# Reading a Nanobody Interface on 8-oxo-dGTP Diphosphatase

The target is 8-oxo-dGTP diphosphatase from Pseudomonadota, an enzyme that clears an oxidized nucleotide before it can be built into DNA. The binder is a nanobody. Every structure and outcome here is computed; none has been tested in the laboratory. Residues are numbered sequentially along each chain as shown.

Target sequence: MIVVCGIVRKNSGLIICRRKKKPYESYWEFPGGKLEKGETKRQCLNRELGEELDIRVSIDRFFTVVSHNYDGVNIHLFCYLCSYLRGTIRLTEHQSFAVIRYSELLRFKLLEGNVKIAKKLKYLKFIN

Starting design: EVQLVESGGGLVQAGGSLRLSCVASGITISGKQLAWYRQPPGNERDWVATIFGDDTDYADSVKGRFTVSRDNAKNTLYLQMNSLEPEDTATYYCWDIDREIWGQGTLVTVSS

The starting design sits against a target helix (K116, K120, Y123, L124), neighboring strands (R61 to S67, plus H76) and F126 in a loop. In CDR1, binder Q33 hydrogen-bonds to T64, K120 and the backbone of F63. In CDR2, F52 lies against K120, Y123 and L124, while D57 pairs with K116 and meets V66 and S67. In CDR3, W95 and I97 cover F62, D98 touches F126, and E100 forms a salt bridge with R61. The backbones of I97 and D98 also hydrogen-bond to R61. From the framework, W47 rests on V65 and H76, and D60 hydrogen-bonds to N74 and H76.

Each round edits the parent sequence, meaning the best design so far. Try to guess each answer before reading it.

## Round 1: G53L and D57A

Q: Both edits fall in CDR2. G53 has no steady target contact; D57 has a salt bridge with K116, a hydrogen bond to the backbone of S67, and contact with V66 and S67. Would you be able to tell me whether G53L plus D57A damages the interface between this binder and the target?

A: No, the pair likely benefits binding, by a large predicted margin, and it becomes the parent sequence. L53 now rests on Y123, while A57 only grazes S67. The new apolar contact may help outweigh the lost charge pair, but the two edits are not separated.

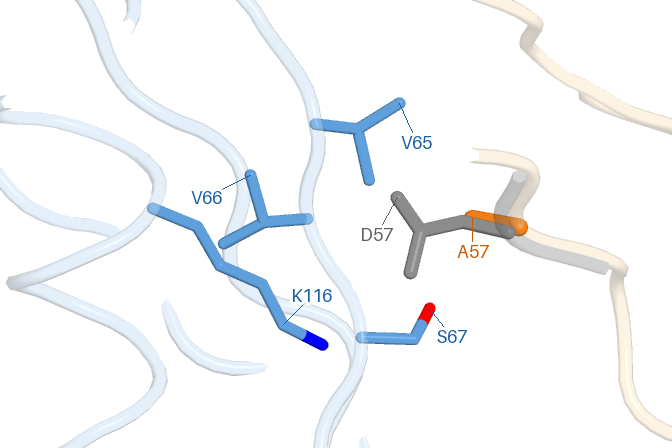
Close-up of D57A near target residues V65, V66, S67 and K116, with the old side chain gray, the new one orange and the target blue. Dashes in these pictures mark polar contacts in a single prediction; the discussion ignores those that don't recur across predictions.

## Round 2: Y58L

Q: Y58, in CDR2, makes only light contact with target residues S67 and H76. Tell me if Y58L compromises binding.

A: No, predicted binding is intact, at about the parent's level, and the parent sequence stays as it was. L58 keeps a slight touch on H76 and loses the one on S67. So little contact existed here that there was probably little to lose.

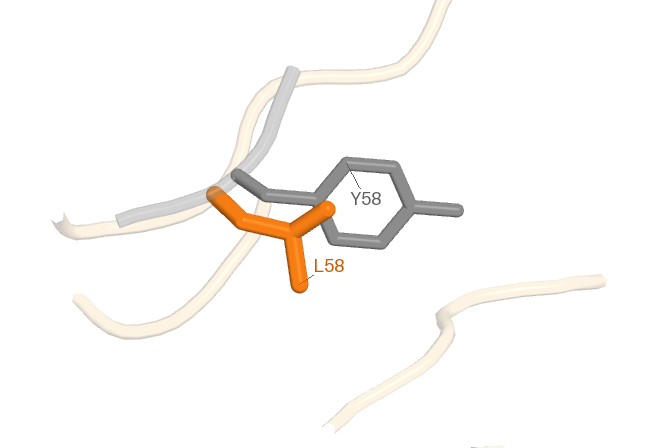
Close-up of Y58L, where no target residue is close enough to be drawn.

## Round 3: F52Y

Q: F52, in CDR2, lies against K120, Y123 and L124 on the target helix. F52Y keeps an aromatic ring and adds a hydroxyl. Would it help or hurt the interaction with the target?

A: Hurt, and the predicted loss is large; F52 stays. The model no longer settles on a trustworthy placement, so there are no new contacts to read. The added polar group may be a poor fit for a mostly apolar contact.

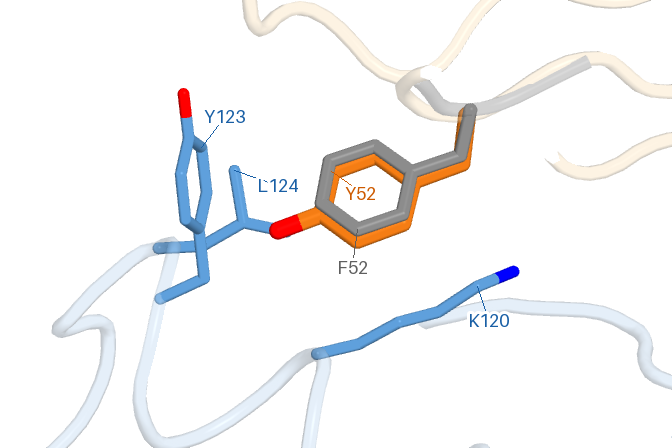
Close-up of F52Y laid onto the earlier design's pose, with target residues K120, Y123 and L124.

## Round 4: G31N and F52L

Q: G31, in CDR1, lightly touches Y123 and L124. F52 covers those two residues and K120. Would you be able to tell me whether G31N with F52L damages the interface?

A: Yes, binding likely suffers, plainly though not drastically, and the parent sequence is kept. L52 still reaches all three of its target residues, N31 touches what G31 did, and binder D55 even gains a salt bridge with K120. The contact list does not explain the loss. Leucine's lack of an aromatic ring may contribute, but the edits came together.

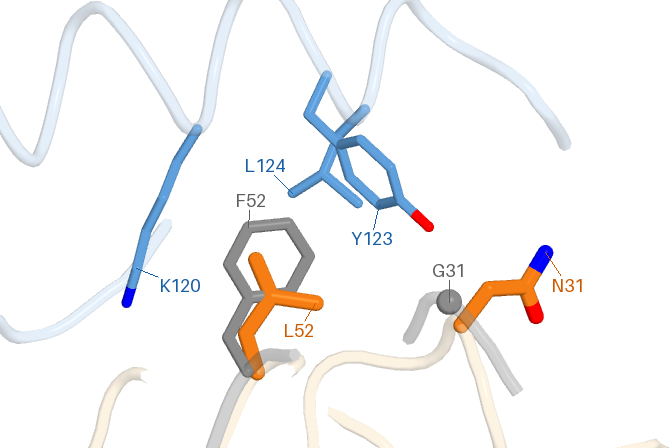
Close-up of G31N and F52L with target residues K120, Y123 and L124.

## Round 5: L53I and Y58F

Q: L53 rests on Y123, and Y58 brushes S67 and H76. Both edits keep the side chains apolar or aromatic. Tell me if L53I together with Y58F compromises binding.

A: Yes, predicted binding is badly compromised, and neither edit is carried forward. No reliable pose emerges for either new residue. Isoleucine is as greasy as leucine but branches differently, so shape may matter at 53. Position 58 accepted leucine earlier, yet phenylalanine was never tried there alone, so the blame remains open.

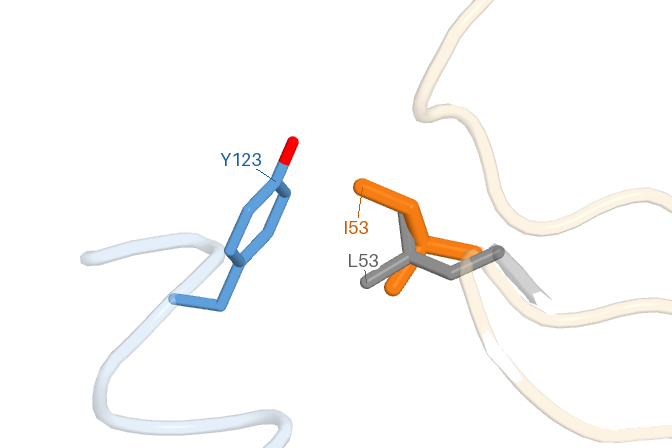
Close-up of L53I laid onto the earlier design's pose, with target residue Y123.

## Round 6: D98Q

Q: D98, in CDR3, hydrogen-bonds to R61 through its backbone and lies against L124 and F126. Would D98Q help or hurt the interaction with the target?

A: Hurt, severely by prediction, so D98 remains. Q98 keeps the backbone hydrogen bond and the contact with L124, but loses F126. Glutamine also lacks aspartate's negative charge, which may matter with the positive R61 nearby.

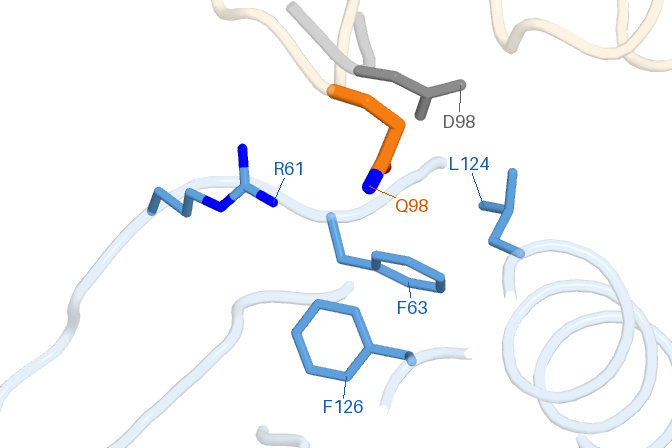
Close-up of D98Q with target residues R61, F63, L124 and F126.

## Round 7: A57Y and E100L

Q: A57 barely reaches S67. E100, in CDR3, lies against R61 and forms a salt bridge with it. Would you be able to tell me whether A57Y plus E100L damages the interface?

A: Yes, binding likely suffers heavily, and the parent sequence is unchanged. The model offers no dependable position for either residue. Leucine cannot form a salt bridge with R61, which is one likely cost; the bulk of Y57 may be another. This pair cannot say which weighs more.

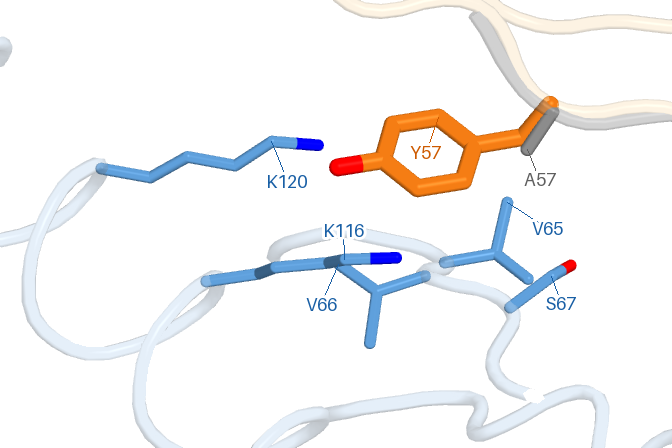
Close-up of A57Y laid onto the earlier design's pose, with target residues V65, V66, S67, K116 and K120.

## Round 8: I97Y and E100T

Q: I97 covers F62 and hydrogen-bonds to R61 through its backbone. E100 holds R61 by charge. Tell me if I97Y with E100T compromises binding.

A: Yes, predicted binding is strongly compromised, and both original residues stay. Neither replacement has a pose worth reading. Threonine has no charge to offer R61, a plausible part of the loss, but the larger, more polar Y97 could be responsible too.

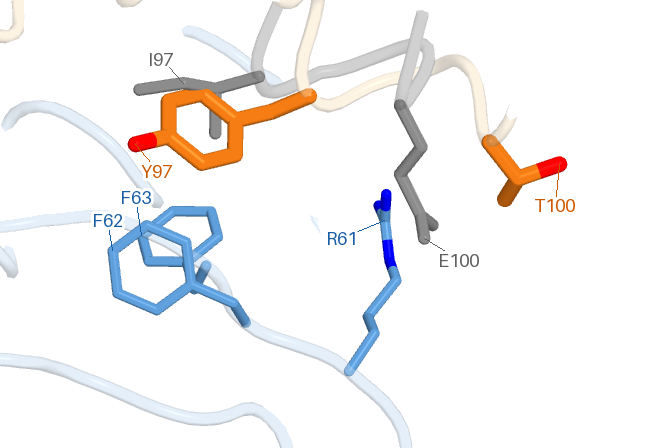
Close-up of I97Y and E100T with target residues R61, F62 and F63.

## Round 9: F52Y and A57E

Q: F52 again covers K120, Y123 and L124, and A57 again grazes S67. This time F52Y is joined by A57E, which puts a negative charge in the region of K116. Would the pair help or hurt the interaction with the target?

A: Hurt, by a wide predicted margin, and the parent sequence carries on. Neither new side chain is placed with confidence. F52Y was already very costly alone, so it may account for the result; what A57E does by itself is unknown.

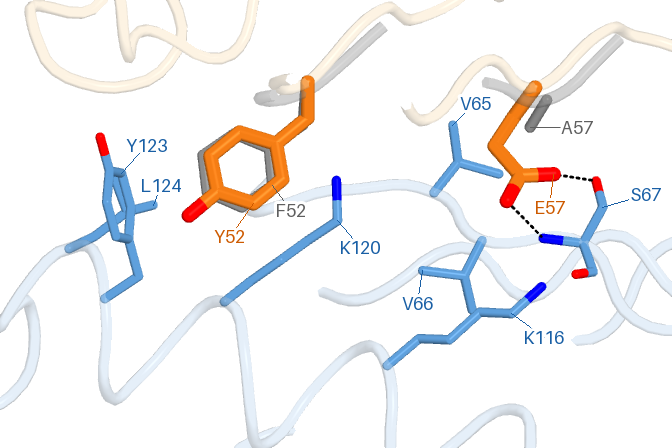
Close-up of F52Y and A57E with target residues V65, V66, S67, K116, K120, Y123 and L124.

## Round 10: F52Q

Q: Now F52 gives up its ring for a polar amide, facing the same K120, Y123 and L124. Would you be able to tell me whether F52Q damages the interface?

A: Yes, binding likely suffers, and greatly; F52 stays. The modelled interface is too uncertain to list contacts for Q52. Glutamine is polar and not aromatic, so it is probably a weak substitute beside Y123 and L124.

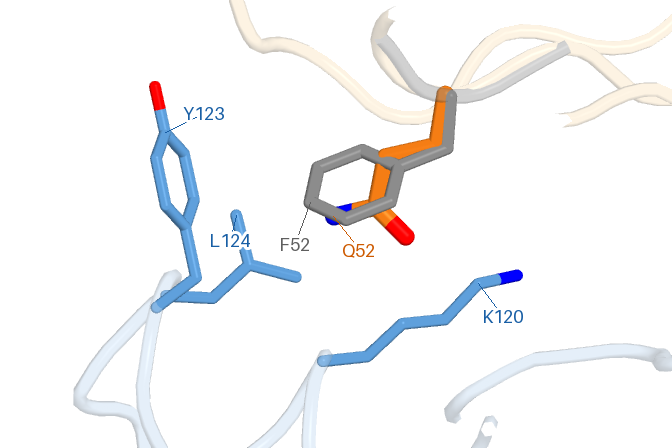
Close-up of F52Q laid onto the earlier design's pose, with target residues K120, Y123 and L124.

## Round 11: G31I and F52W

Q: G31 lightly touches Y123 and L124, next to the helix contacts of F52. Here both binder residues grow. Tell me if G31I with F52W compromises binding.

A: Yes, predicted binding is severely compromised, and neither edit is kept. I31 touches the same two residues as before. W52 holds K120 and Y123, picks up K119 and loses L124. The larger ring system may not fit where phenylalanine does, though G31I could share the blame.

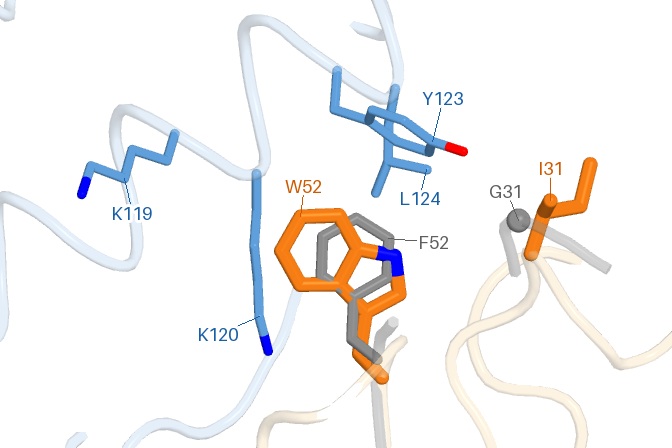
Close-up of G31I and F52W with target residues K119, K120, Y123 and L124.

## Round 12: T50Q and I97Y

Q: T50, in CDR2, lightly touches V65. I97 covers F62 and gives its backbone hydrogen bond to R61. Would T50Q and I97Y help or hurt the interaction with the target?

A: Hurt, again with a large predicted drop, so the parent sequence stands. No trusted contacts remain for either position. I97Y has now failed with two different partners, which raises suspicion of tyrosine there without proving it.

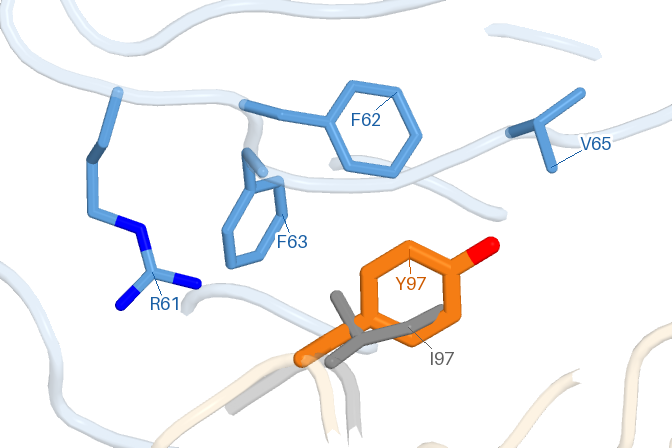
Close-up of I97Y laid onto the earlier design's pose, with target residues R61, F62, F63 and V65.

## Round 13: F52Q and Y58Q

Q: F52 faces K120, Y123 and L124; Y58 brushes S67 and H76. Both become glutamine. Would you be able to tell me whether this pair damages the interface?

A: Yes, binding likely suffers badly, and the parent sequence is retained. Neither glutamine gets a convincing placement. F52Q alone was just as unfavorable a category of change, so this round reveals little about Y58Q.

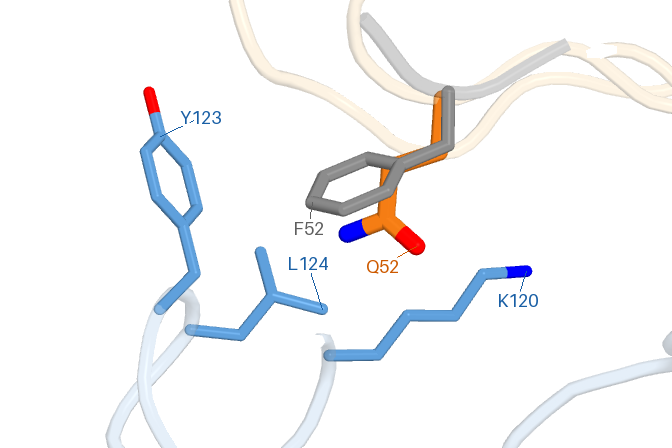
Close-up of F52Q laid onto the earlier design's pose, with target residues K120, Y123 and L124.

## Round 14: W95F

Q: W95, in CDR3, lies against F62. W95F keeps an aromatic side chain but makes it smaller. Tell me if it compromises binding.

A: It doesn't; it is predicted to strengthen it, by a clear margin, and F95 joins the parent sequence. Yet F95 only skims F62, so the contacts do not explain the gain. Perhaps the smaller ring relieves crowding.

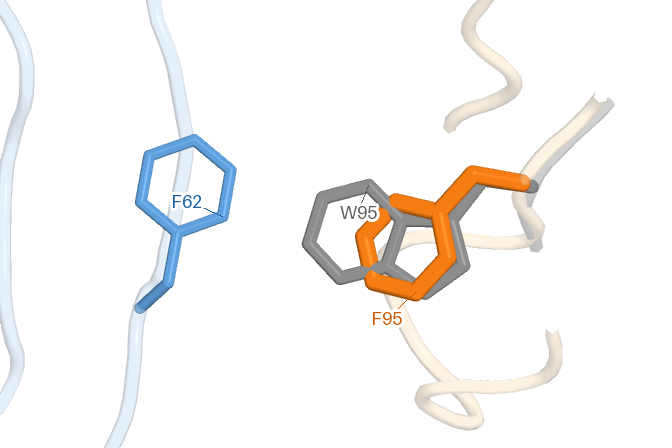
Close-up of W95F with target residue F62.

## Round 15: Q33R and D55T

Q: Q33 hydrogen-bonds to T64, K120 and the backbone of F63, and lies against L124. D55, in CDR2, lightly touches K116. Would Q33R with D55T help or hurt the interaction with the target?

A: Hurt, very much so in the prediction, and both edits are dropped. Neither new residue is confidently positioned. The pair adds a positive charge and removes a negative one near K116 and K120, so charge repulsion is a reasonable suspect.

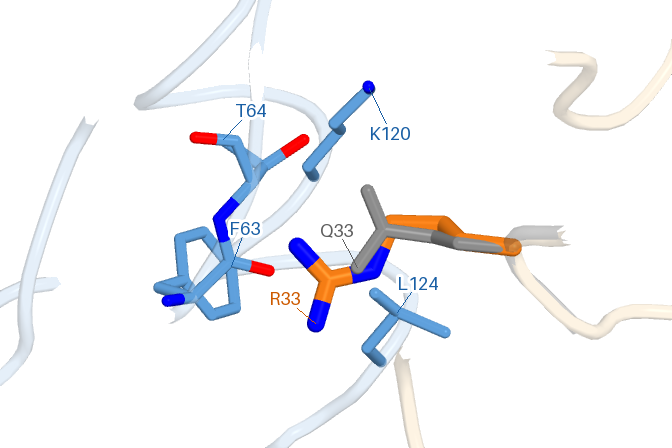
Close-up of Q33R laid onto the earlier design's pose, with target residues F63, T64, K120 and L124.

## Round 16: A57Y and E100A

Q: A57 grazes S67, and E100 pairs with R61. A57Y returns, now beside E100A. Would you be able to tell me whether the two damage the interface?

A: Yes, binding likely suffers by a large margin, and the parent sequence holds. The model cannot place either residue reliably. Alanine, like leucine and threonine before it, cannot answer the charge of R61. Still, A57Y is present again, so E100 is not isolated.

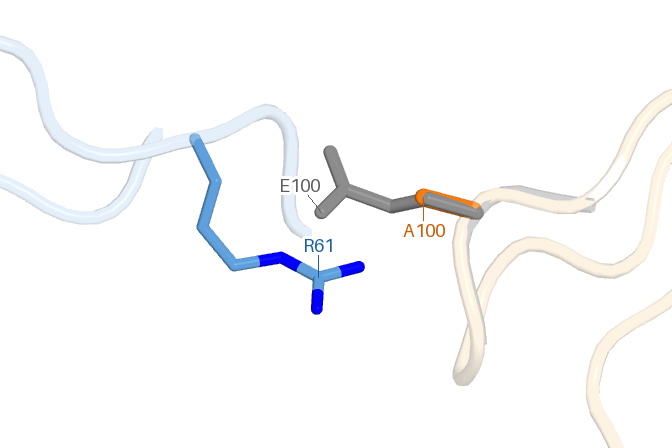
Close-up of E100A laid onto the earlier design's pose, with target residue R61.

## Round 17: F52N

Q: F52 is swapped once more while it covers K120, Y123 and L124, this time for a small polar residue. Tell me if F52N compromises binding.

A: Yes, predicted binding is greatly compromised, and F52 stays. N52 has no pose to rely on. Asparagine is smaller than phenylalanine and polar, so it likely cannot replace the apolar contact.

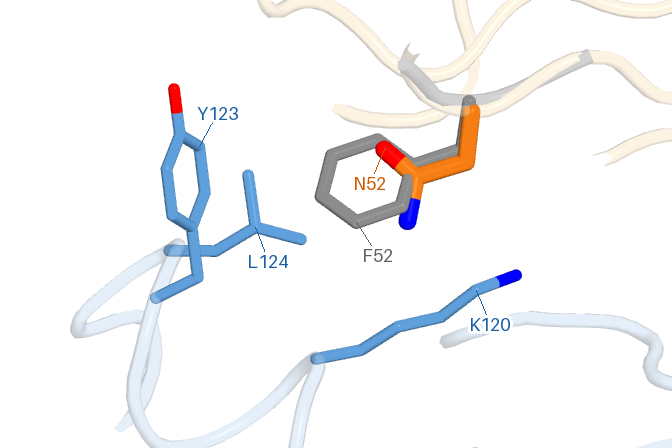
Close-up of F52N laid onto the earlier design's pose, with target residues K120, Y123 and L124.

## The best design

The overall best is the starting design with G53L, D57A and W95F, predicted to be far better than the start.

Final design: EVQLVESGGGLVQAGGSLRLSCVASGITISGKQLAWYRQPPGNERDWVATIFLDDTAYADSVKGRFTVSRDNAKNTLYLQMNSLEPEDTATYYCFDIDREIWGQGTLVTVSS

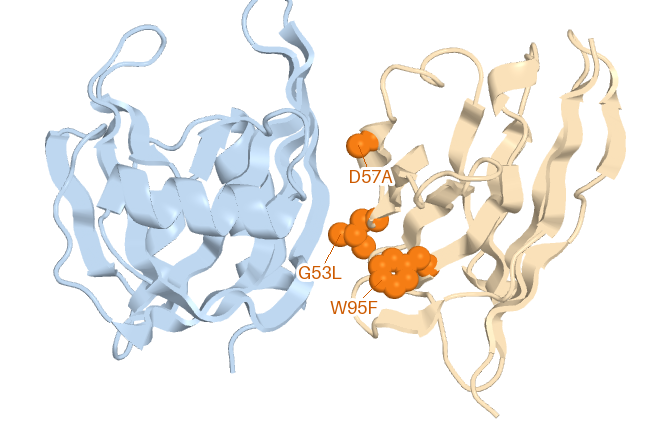
The whole final complex, with the target pale blue, the binder pale orange and the side chains that differ from the start shown as orange spheres.

## What this target wants from a binder

Against the helix, the predictions favor phenylalanine at 52. Tyrosine, glutamine and asparagine each fail there alone; leucine and tryptophan also lose, but only alongside edits at 31. Leucine at 53, resting on Y123, belongs to a favored pair, and isoleucine is doubtful.

Around R61, the predictions favor keeping acidic residues. D98Q fails alone. Every uncharged replacement of E100 fails too, though always with a partner edit. I97 suits F62, and tyrosine there is suspect.

Q33 serves the strand and K120 through hydrogen bonds; arginine looks risky near those lysines, with D55T sharing the doubt. Small alanine at 57 is part of the best design, while tyrosine and glutamate there appear only in failed pairs. Position 58 tolerates leucine, and 95 favors phenylalanine over tryptophan. W47 and D60 contact H76 but were never varied.

The broad lesson is to match apolar surface with a well-fitting apolar side chain, to meet R61 with negative charge, and to avoid polar swaps at 52. A longer contact list does not guarantee a better prediction.